Nanobody mutations at the RsfS interface

The starting nanobody covered a largely hydrophobic stretch of beta sheet on the ribosomal silencing factor RsfS from Mariprofundus erugo, along with an adjoining loop bearing both charged and nonpolar side chains. All structures and outcomes here were predicted computationally, and none was tested experimentally.

Target sequence: MAKDQEILEELTTAVVEALEDKKATDLLVIDVRGRCDFTDRFVLASGRSDRQLKALAQSVSEVAHRYTLPAKIEGLDAAEWLLIDLGDLVVHLFLPEVRESFQLERLWAAPAGAKSAL

Starting nanobody: QVQLVESGGGLAKPGGSLRLSCVATGTGFFILVSGWYRQAPGKDRELVAEINALGNINYADSVKGRFTISRDDAKNAVYLQMSDLKSEDTAVYYCNILVVRKSGDPLSLGTYWGQGTRVTVSS

Folding the sequences together gives this model.
């Protein structure tokens, strides 16, 4: 438990540094222990293009390799919202407009001022 | 598999209160955004309130100061406390969630809707 937490902190730091090195923006770390049953932590970051998102995802994968972790990446085809599963840490990489939707549901909403259901 | 169970609707008098609940059942998901929508007869469905995993909240102007949304991630529950109810609040209220799921190895995103709970406000 304490050792697992220490490793998680080191992994989180390494992931954040890799994302910062590749110029990710709006970095945020969220503790989801007791809130999520499959991971302990989210790292959220934004990239300005699908190409930058792919480069960010590659950098996260390289960090995972150094820690002998599998890095399972989802969403590479569209490259608008990438999910990278590192086990106890999940990384979310967004284009900015998709990240706004995450907070306010704008991407699938009806015309402006209306909040439709699908 | 994720299923939503809404409850707490019913009949209220103007100025009264109701509390809506929405419980998501299942395992292997985390709610990123949750919210309440409503649809009155002959009108489009509209957002009432939403709350994300960071605690950021957005309310429709028509309910600000009267309704309060909250979430309990340990129970996968979303609540809407409705106070100072008005006849204009009469509608079917729907719970909506956006989740990240771990179903097998690949993570995925999913959107789920409840079947709705009716709220009627009348004298």
């Amino acid at each position: 438990m304490a050792k697992d937490q220490e490793i998680l902190e080191e992994l989180t730091t390494a992931v954040v540094e890799a994302l910062e090195d590749k110029k990710a923006t709006d970095l945020l770390v969220i503790d989801v222990r007791g809130r999520c049953d499959f991971t302990d932590r989210f790292v959220l970051a934004s990239g300005r293009s699908d190409r930058q998102l792919k480069a960010l995802a590659q950098s996260v994968s390289e960090v995972a390799h150094r820690y002998t972790l599998p890095a399972k990446i989802e969403g590479l085809d569209a490259a608008e919202w990438l999910l990278i599963d590192l086990g106890d840490l999940v990384v979310h990489l967004f284009l900015p407009e998709v990240r706004e939707s995450f907070q306010l549901e704008r991407l699938w909403a009806a015309p402006a001022g209306a909040k439709s259901a699908l | 598999q994720v299923q939503l169970v809404e409850s707490g609707g019913g009949l209220a008098k103007p100025g009264g209160s109701l509390r809506l609940s929405c419980v998501a059942t299942g395992t292997g998901f985390f709610i990123l955004v949750s919210g309440w929508y409503r649809q009155a007869p002959g009108k489009d469905r509209e957002l009432v309130a939403e709350i994300n995993a960071l605690g950021n909240i957005n309310y429709a102007d028509s309910v600000k100061g009267r309704f309060t949304i909250s979430r309990d991630d340990a129970k996968n529950a979303v609540y809407l406390q409705m106070s100072d109810l008005k006849s204009e609040d009469t509608a079917v209220y729907y719970c909506n969630i956006l989740v990240v799921r771990k179903s097998g190895d690949p993570l995925s995103l999913g959107t789920y809707w409840g079947q709705g709970t009716r709220v009627t406000v009348s004298s």

Numbering is sequential along each chain, without an antibody scheme. All mutations were in the binder, and each variant was built on and compared with the best design so far, called the current lead.

K102R changed a CDR3 lysine that rested against target F38. The mutation was predicted to be harmless but brought no gain, so it was not kept. Arginine lay against the same ring, suggesting that either long, basic side chain could do this job.

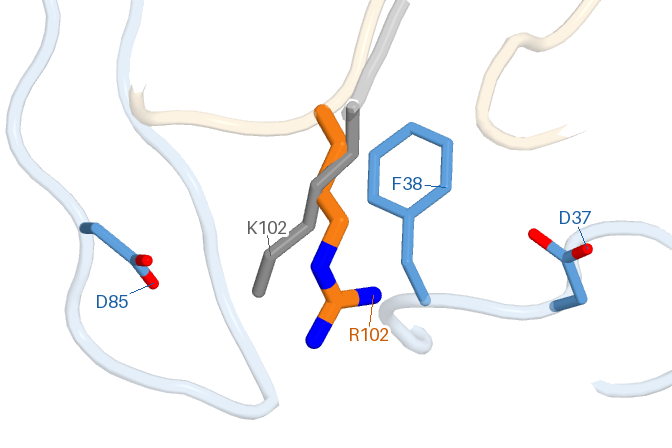
K102R beside target D37, F38 and D85, with the old side chain in gray, the new one in orange and target residues in blue. These views use one predicted model apiece and draw its polar contacts as dashes; a bond that most other predictions lack is treated as absent in the text.

P106V replaced a CDR3 proline that had no consistent contact with the target. The predicted effect was positive, and this variant became the current lead. Valine only grazed target E74, but elsewhere binder L32 gained contact with target F42, and binder L98 with target L104. Removing proline's backbone constraint may have let the loops settle better against the hydrophobic surface.

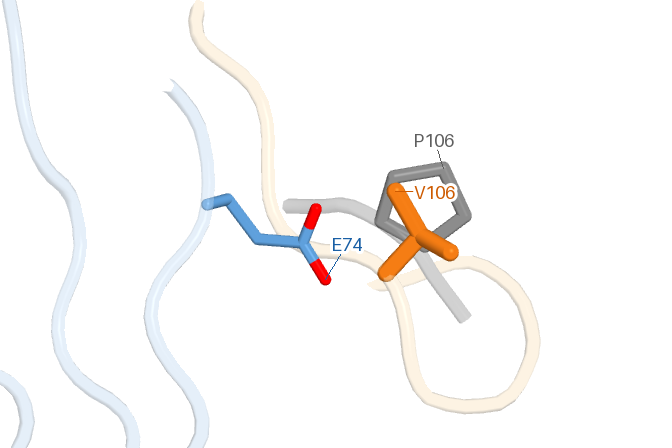
P106V near target E74.

R101S shortened a CDR3 arginine that also lacked a steady partner on the target. Its predicted effect was neutral, and the current lead stayed. Serine just brushed target F38, so this position probably contributed little with either side chain.

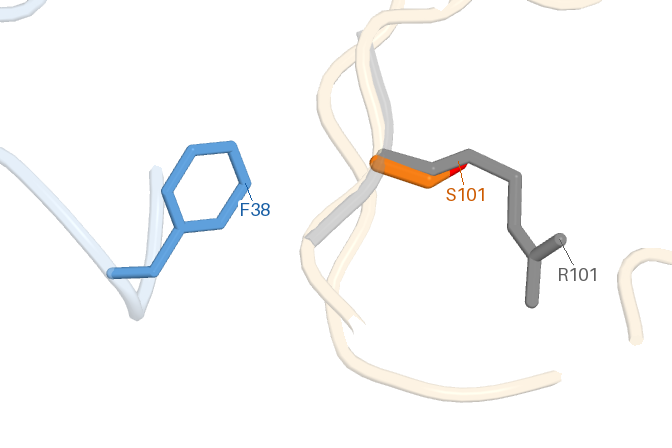
R101S near target F38.

S108I enlarged a CDR3 serine in light contact with target W81 and L83. This was predicted to be harmful and was dropped. Isoleucine leaned on target W81 and binder V106 met target E74, but salt bridges disappeared between binder E50 and target R106 and between binder K102 and target D85. The added bulk may have bought local packing at the expense of charge pairing.

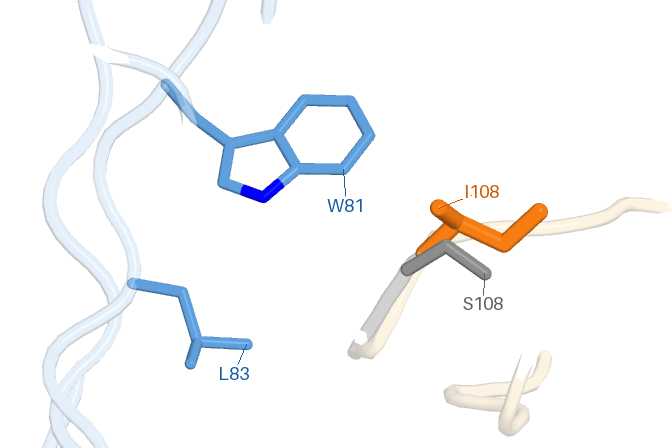
S108I with target W81 and L83.

A53S and K102R were tried together. The backbone of A53, in CDR2, hydrogen-bonded to target R35, while binder K102 touched target F38 and paired with target D85. The predicted effect was strongly negative, and neither was kept. Those interactions all survived, and the new arginine added a hydrogen bond to the target F38 backbone, so the contacts did not explain the result. The earlier tolerance of K102R cast suspicion on A53S, but that mutation was not tested alone.

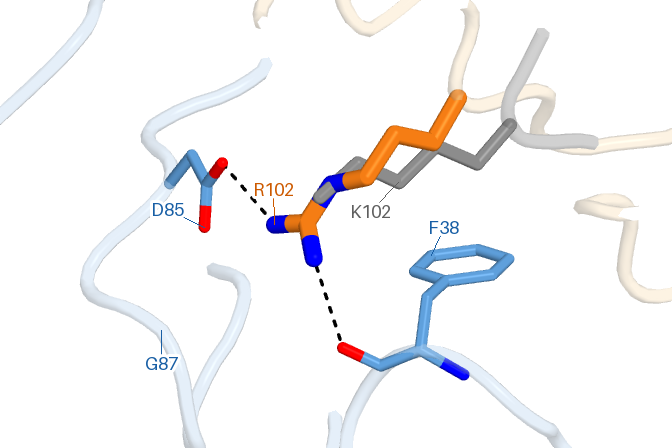
K102R in the A53S and K102R variant, with target F38, D85 and G87.

F30L removed a CDR1 aromatic ring nestled among target V32, R35, C36 and F42. The variant was set aside, as the change was predicted to be very harmful. Leucine reached the same residues, but the binder shifted, separating its V33 from target L107 and its L98 from target L104. The smaller side chain probably filled this site less well than a broad, flat ring.

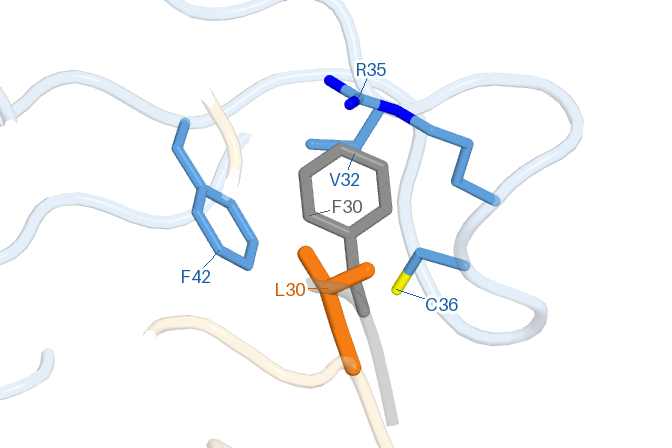
F30L among target V32, R35, C36 and F42.

F30L was then combined with L109I. Binder F30 occupied the site just described, and L109, in CDR3, lay against target W81, F94 and F102. The pair was predicted to be helpful, and both mutations entered the current lead. Binder L30 retained the ring's neighbors, I109 touched target W81 and L83, and binder L54 gained contact with target L107. Since F30L alone had been very harmful, the gain pointed to L109I, whose branch close to the backbone may have fitted this strand better.

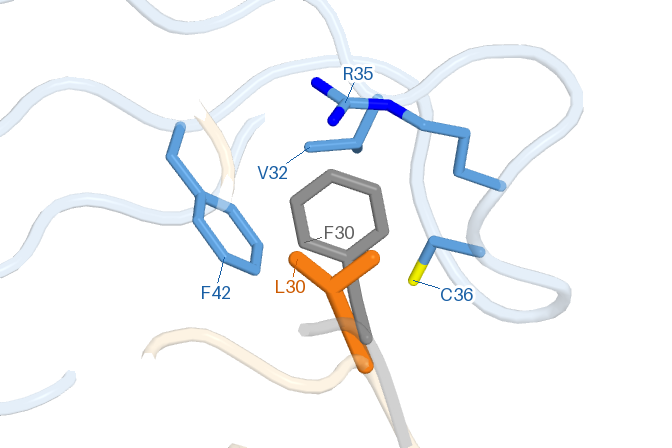
F30L in the F30L and L109I variant, with target V32, R35, C36 and F42.

N56E altered a CDR2 asparagine that hydrogen-bonded to the target backbone at R106 and A109. A large negative effect was predicted, and asparagine stayed. Glutamate found no lasting partner, and binder Y37, N58 and L98 lost their respective contacts with target Q103, R106 and L104. A carboxylate cannot donate hydrogen bonds and may have been unwelcome near the backbone carbonyls at the end of this target helix.

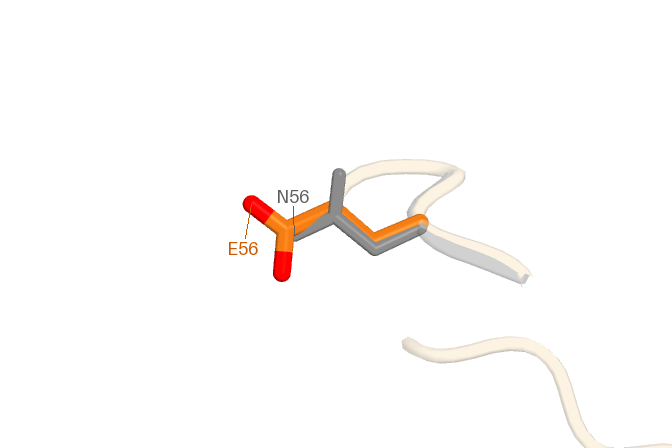
N56E, with the old binder laid onto the new pose and no target residue close enough to draw.

G28T added a side chain to a CDR1 glycine whose backbone hydrogen-bonded to target D37. It was predicted to be highly harmful and was not retained. Threonine touched target F38, but the hydrogen bond was gone, as was the contact between binder L54 and target L107. A branched residue may have been unable to follow the backbone path that glycine allowed.

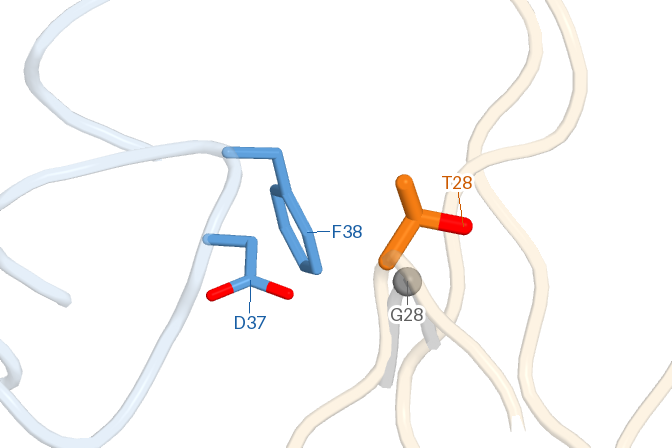
G28T beside target D37 and F38.

L30F restored the ring where binder L30 sat among target V32, R35, C36 and F42. Here the predicted effect was positive, giving a current lead that carried P106V and L109I. Phenylalanine met the same neighbors, and binder L32 gained contact with target L104. The ring presumably filled the site more completely, and the earlier pair had apparently advanced despite its leucine at this position.

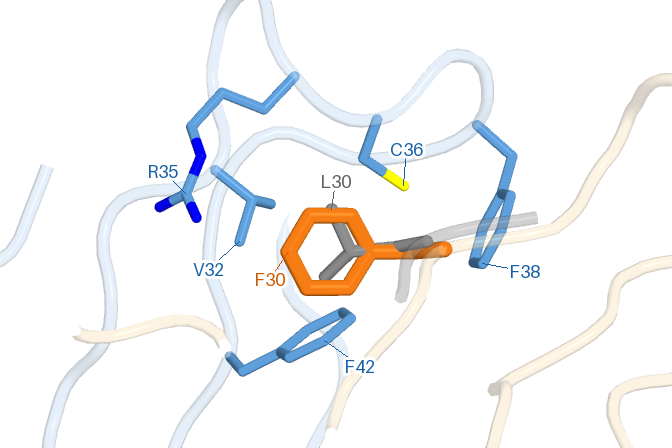
L30F among target V32, R35, C36, F38 and F42.

N52I replaced a CDR2 asparagine that hydrogen-bonded to the backbone of target R106 and rested on target L107. The mutation had a strongly negative predicted effect and was discarded. Isoleucine touched both residues but could not make the hydrogen bond, while binder L32 parted from target L104 and binder N56 from target R106. The amide probably positioned CDR2 against the helix in a way that nonpolar contact could not.

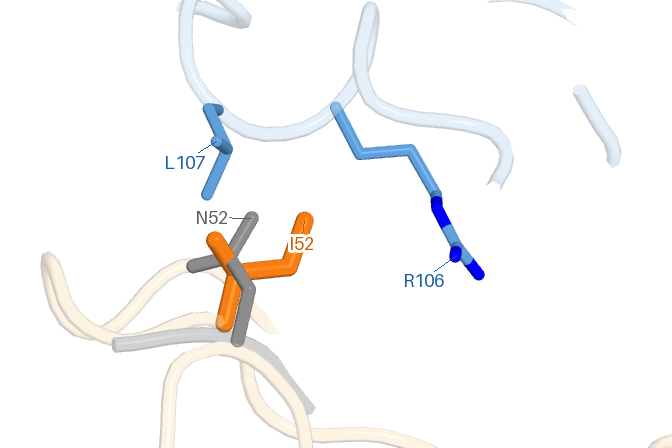
N52I with target R106 and L107.

L98F enlarged a CDR3 leucine lodged against target W81, F102 and L104. The substitution was predicted to be harmful, so leucine remained. The ring kept those partners, but binder I109 traded target L83 for target F102. Extra bulk may have pushed that isoleucine out of its preferred place.

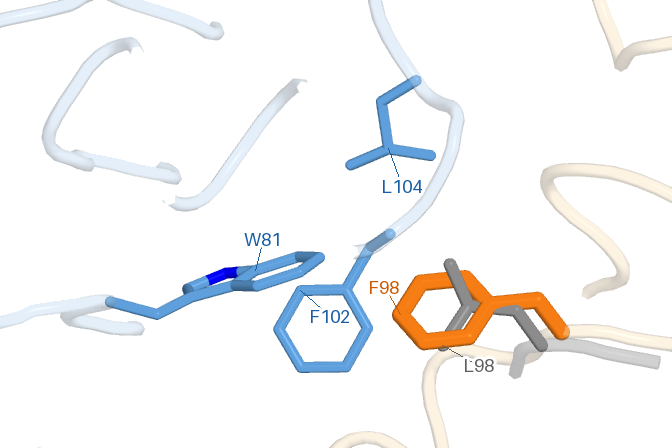
L98F against target W81, F102 and L104.

F30Q and V33M changed CDR1 together, where F30 contacted target V32, R35, C36 and F42, and binder V33 skimmed target Q103 and L104. Their combined predicted effect was very negative, and both were dropped. Glutamine kept the ring's neighbors and hydrogen-bonded to the target C36 backbone. Methionine reached target L104, which binder L32 no longer touched. A polar amide in a mostly nonpolar site was a plausible cause, though crowding by methionine could also have contributed.

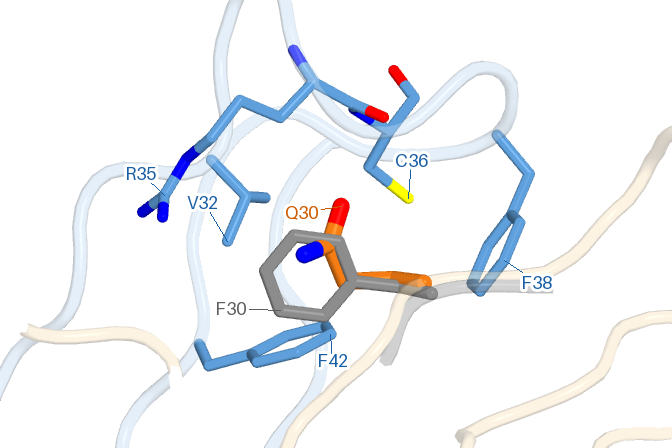
F30Q in the F30Q and V33M variant, with target V32, R35, C36, F38 and F42.

F30L and E50L paired removal of that same ring with replacement of a CDR2 glutamate at the fringe of target Q103 and R106. Together they were predicted to be severely harmful, and the current lead stood. Binder L30 stayed in its site, but L50 made no stable contact. The pose moved, breaking the hydrogen bond from binder Y37 to target Q103 and taking binder L32 and L54 off target L104 and L107. F30L alone had also shifted the pose, so the share due to E50L was unclear.

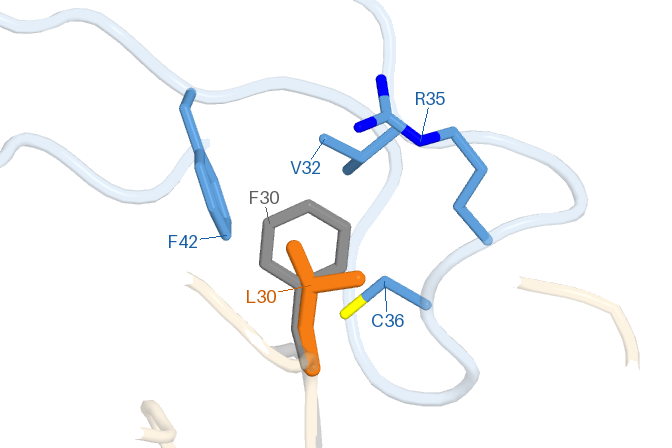
F30L in the F30L and E50L variant, with target V32, R35, C36 and F42 and the old binder laid onto the new pose.

G28K and E50N changed the glycine bonded to target D37 and the glutamate lightly touching target Q103 and R106. A negative effect was predicted, and neither went forward. Lysine preserved the backbone bond, while asparagine hydrogen-bonded to target Q103 and touched target L107. Nearby contacts rearranged: binder Y37 lost its bond to target Q103, binder L32 left target L104, and binder L54 moved from target L107 to W108. These exchanges may have been unfavorable overall, but neither mutation could be singled out.

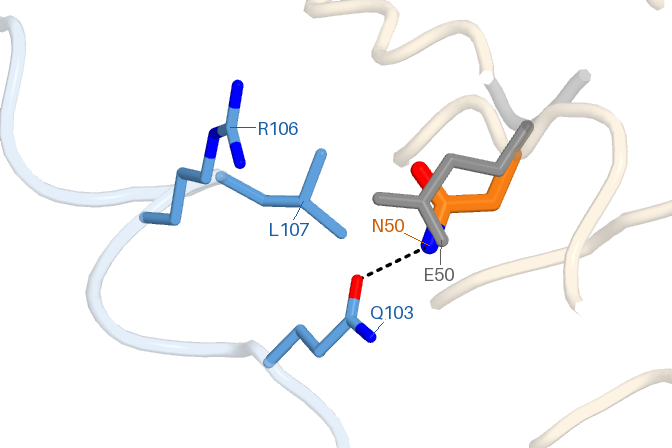
E50N in the G28K and E50N variant, with target Q103, R106 and L107.

N56D put an acid in place of the CDR2 asparagine, which in the current lead rested against target R106. It was predicted to be harmful and was left out. Aspartate touched target P111 instead, and binder L32 and L54 lost target L104 and L107, respectively. Because aspartate is about the size of asparagine, the result suggested a problem with negative charge, as with glutamate.

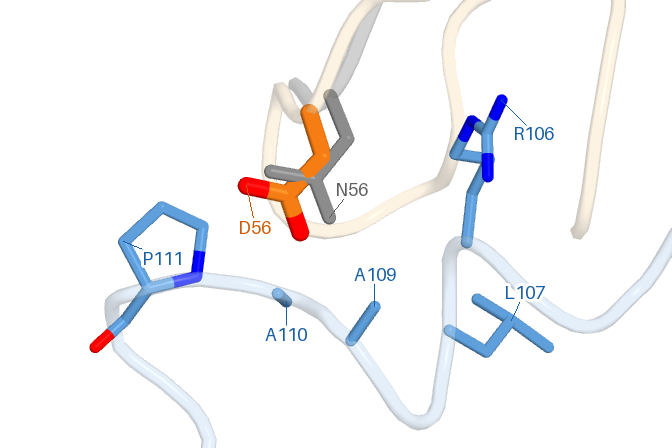
N56D near target R106, L107, A109, A110 and P111.

N56F swapped the same asparagine, still against target R106, for an aromatic residue. The change was predicted to be harmless, with no advantage over the current lead, and was not adopted. Phenylalanine settled against target A109. Tolerance of this large, neutral ring suggested that the amide was dispensable and that charge had counted against the acids.

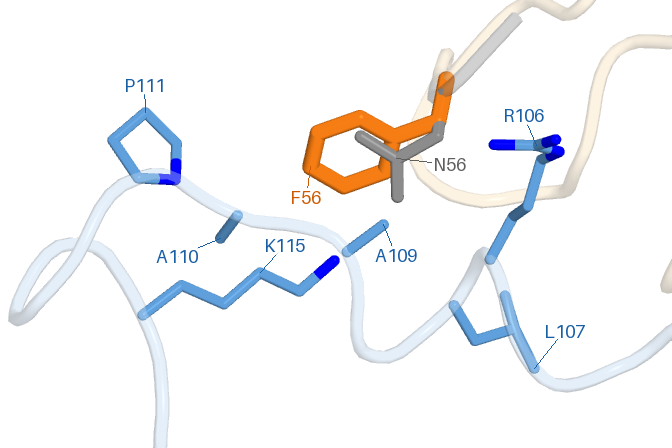
N56F near target R106, L107, A109, P111 and K115.

The best design overall was the one reached by restoring binder F30. It differed from the start only by P106V and L109I, both in CDR3, whose combined predicted effect was strongly positive.

Final nanobody: QVQLVESGGGLAKPGGSLRLSCVATGTGFFILVSGWYRQAPGKDRELVAEINALGNINYADSVKGRFTISRDDAKNAVYLQMSDLKSEDTAVYYCNILVVRKSGDVLSIGTYWGQGTRVTVSS

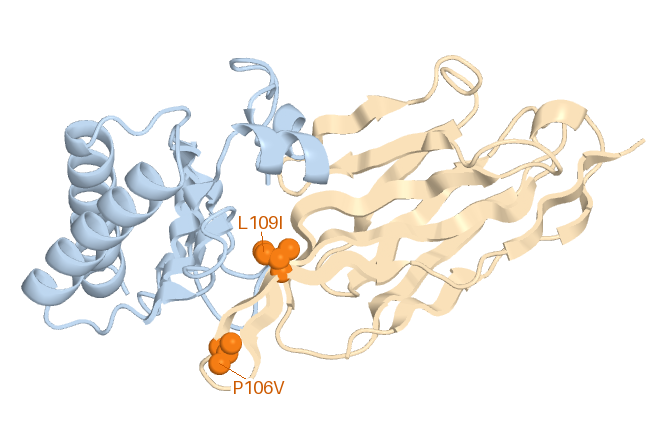
The final complex, with the target in pale blue, the binder in pale orange and the P106V and L109I side chains as orange spheres.

The predictions favored closely fitted hydrophobic side chains across this face of RsfS. On the binder, that meant phenylalanine at 30 for the site formed by target V32, R35, C36 and F42, leucine at 98 for target W81, F102 and L104, and isoleucine at 109 for target W81 and L83. Binder L32, L54, V100 and L107 completed the modelled nonpolar surface but were never varied. Valine was preferred to proline at binder 106, possibly for its effect on loop shape.

The favored designs also kept polar anchors: the binder G28 backbone to target D37, binder N52 to the target R106 backbone, binder Y37 to target Q103, and salt bridges from binder D73 and K102 to target R35 and D85. Serine at binder 101, arginine at 102 and phenylalanine at 56 were individually tolerated. The predictions argued against leucine at binder 30, acids at 56, threonine at 28, isoleucine at 52 or 108, and phenylalanine at 98. Added bulk was generally a poor trade when it displaced an existing hydrogen bond, salt bridge or well-seated neighbor.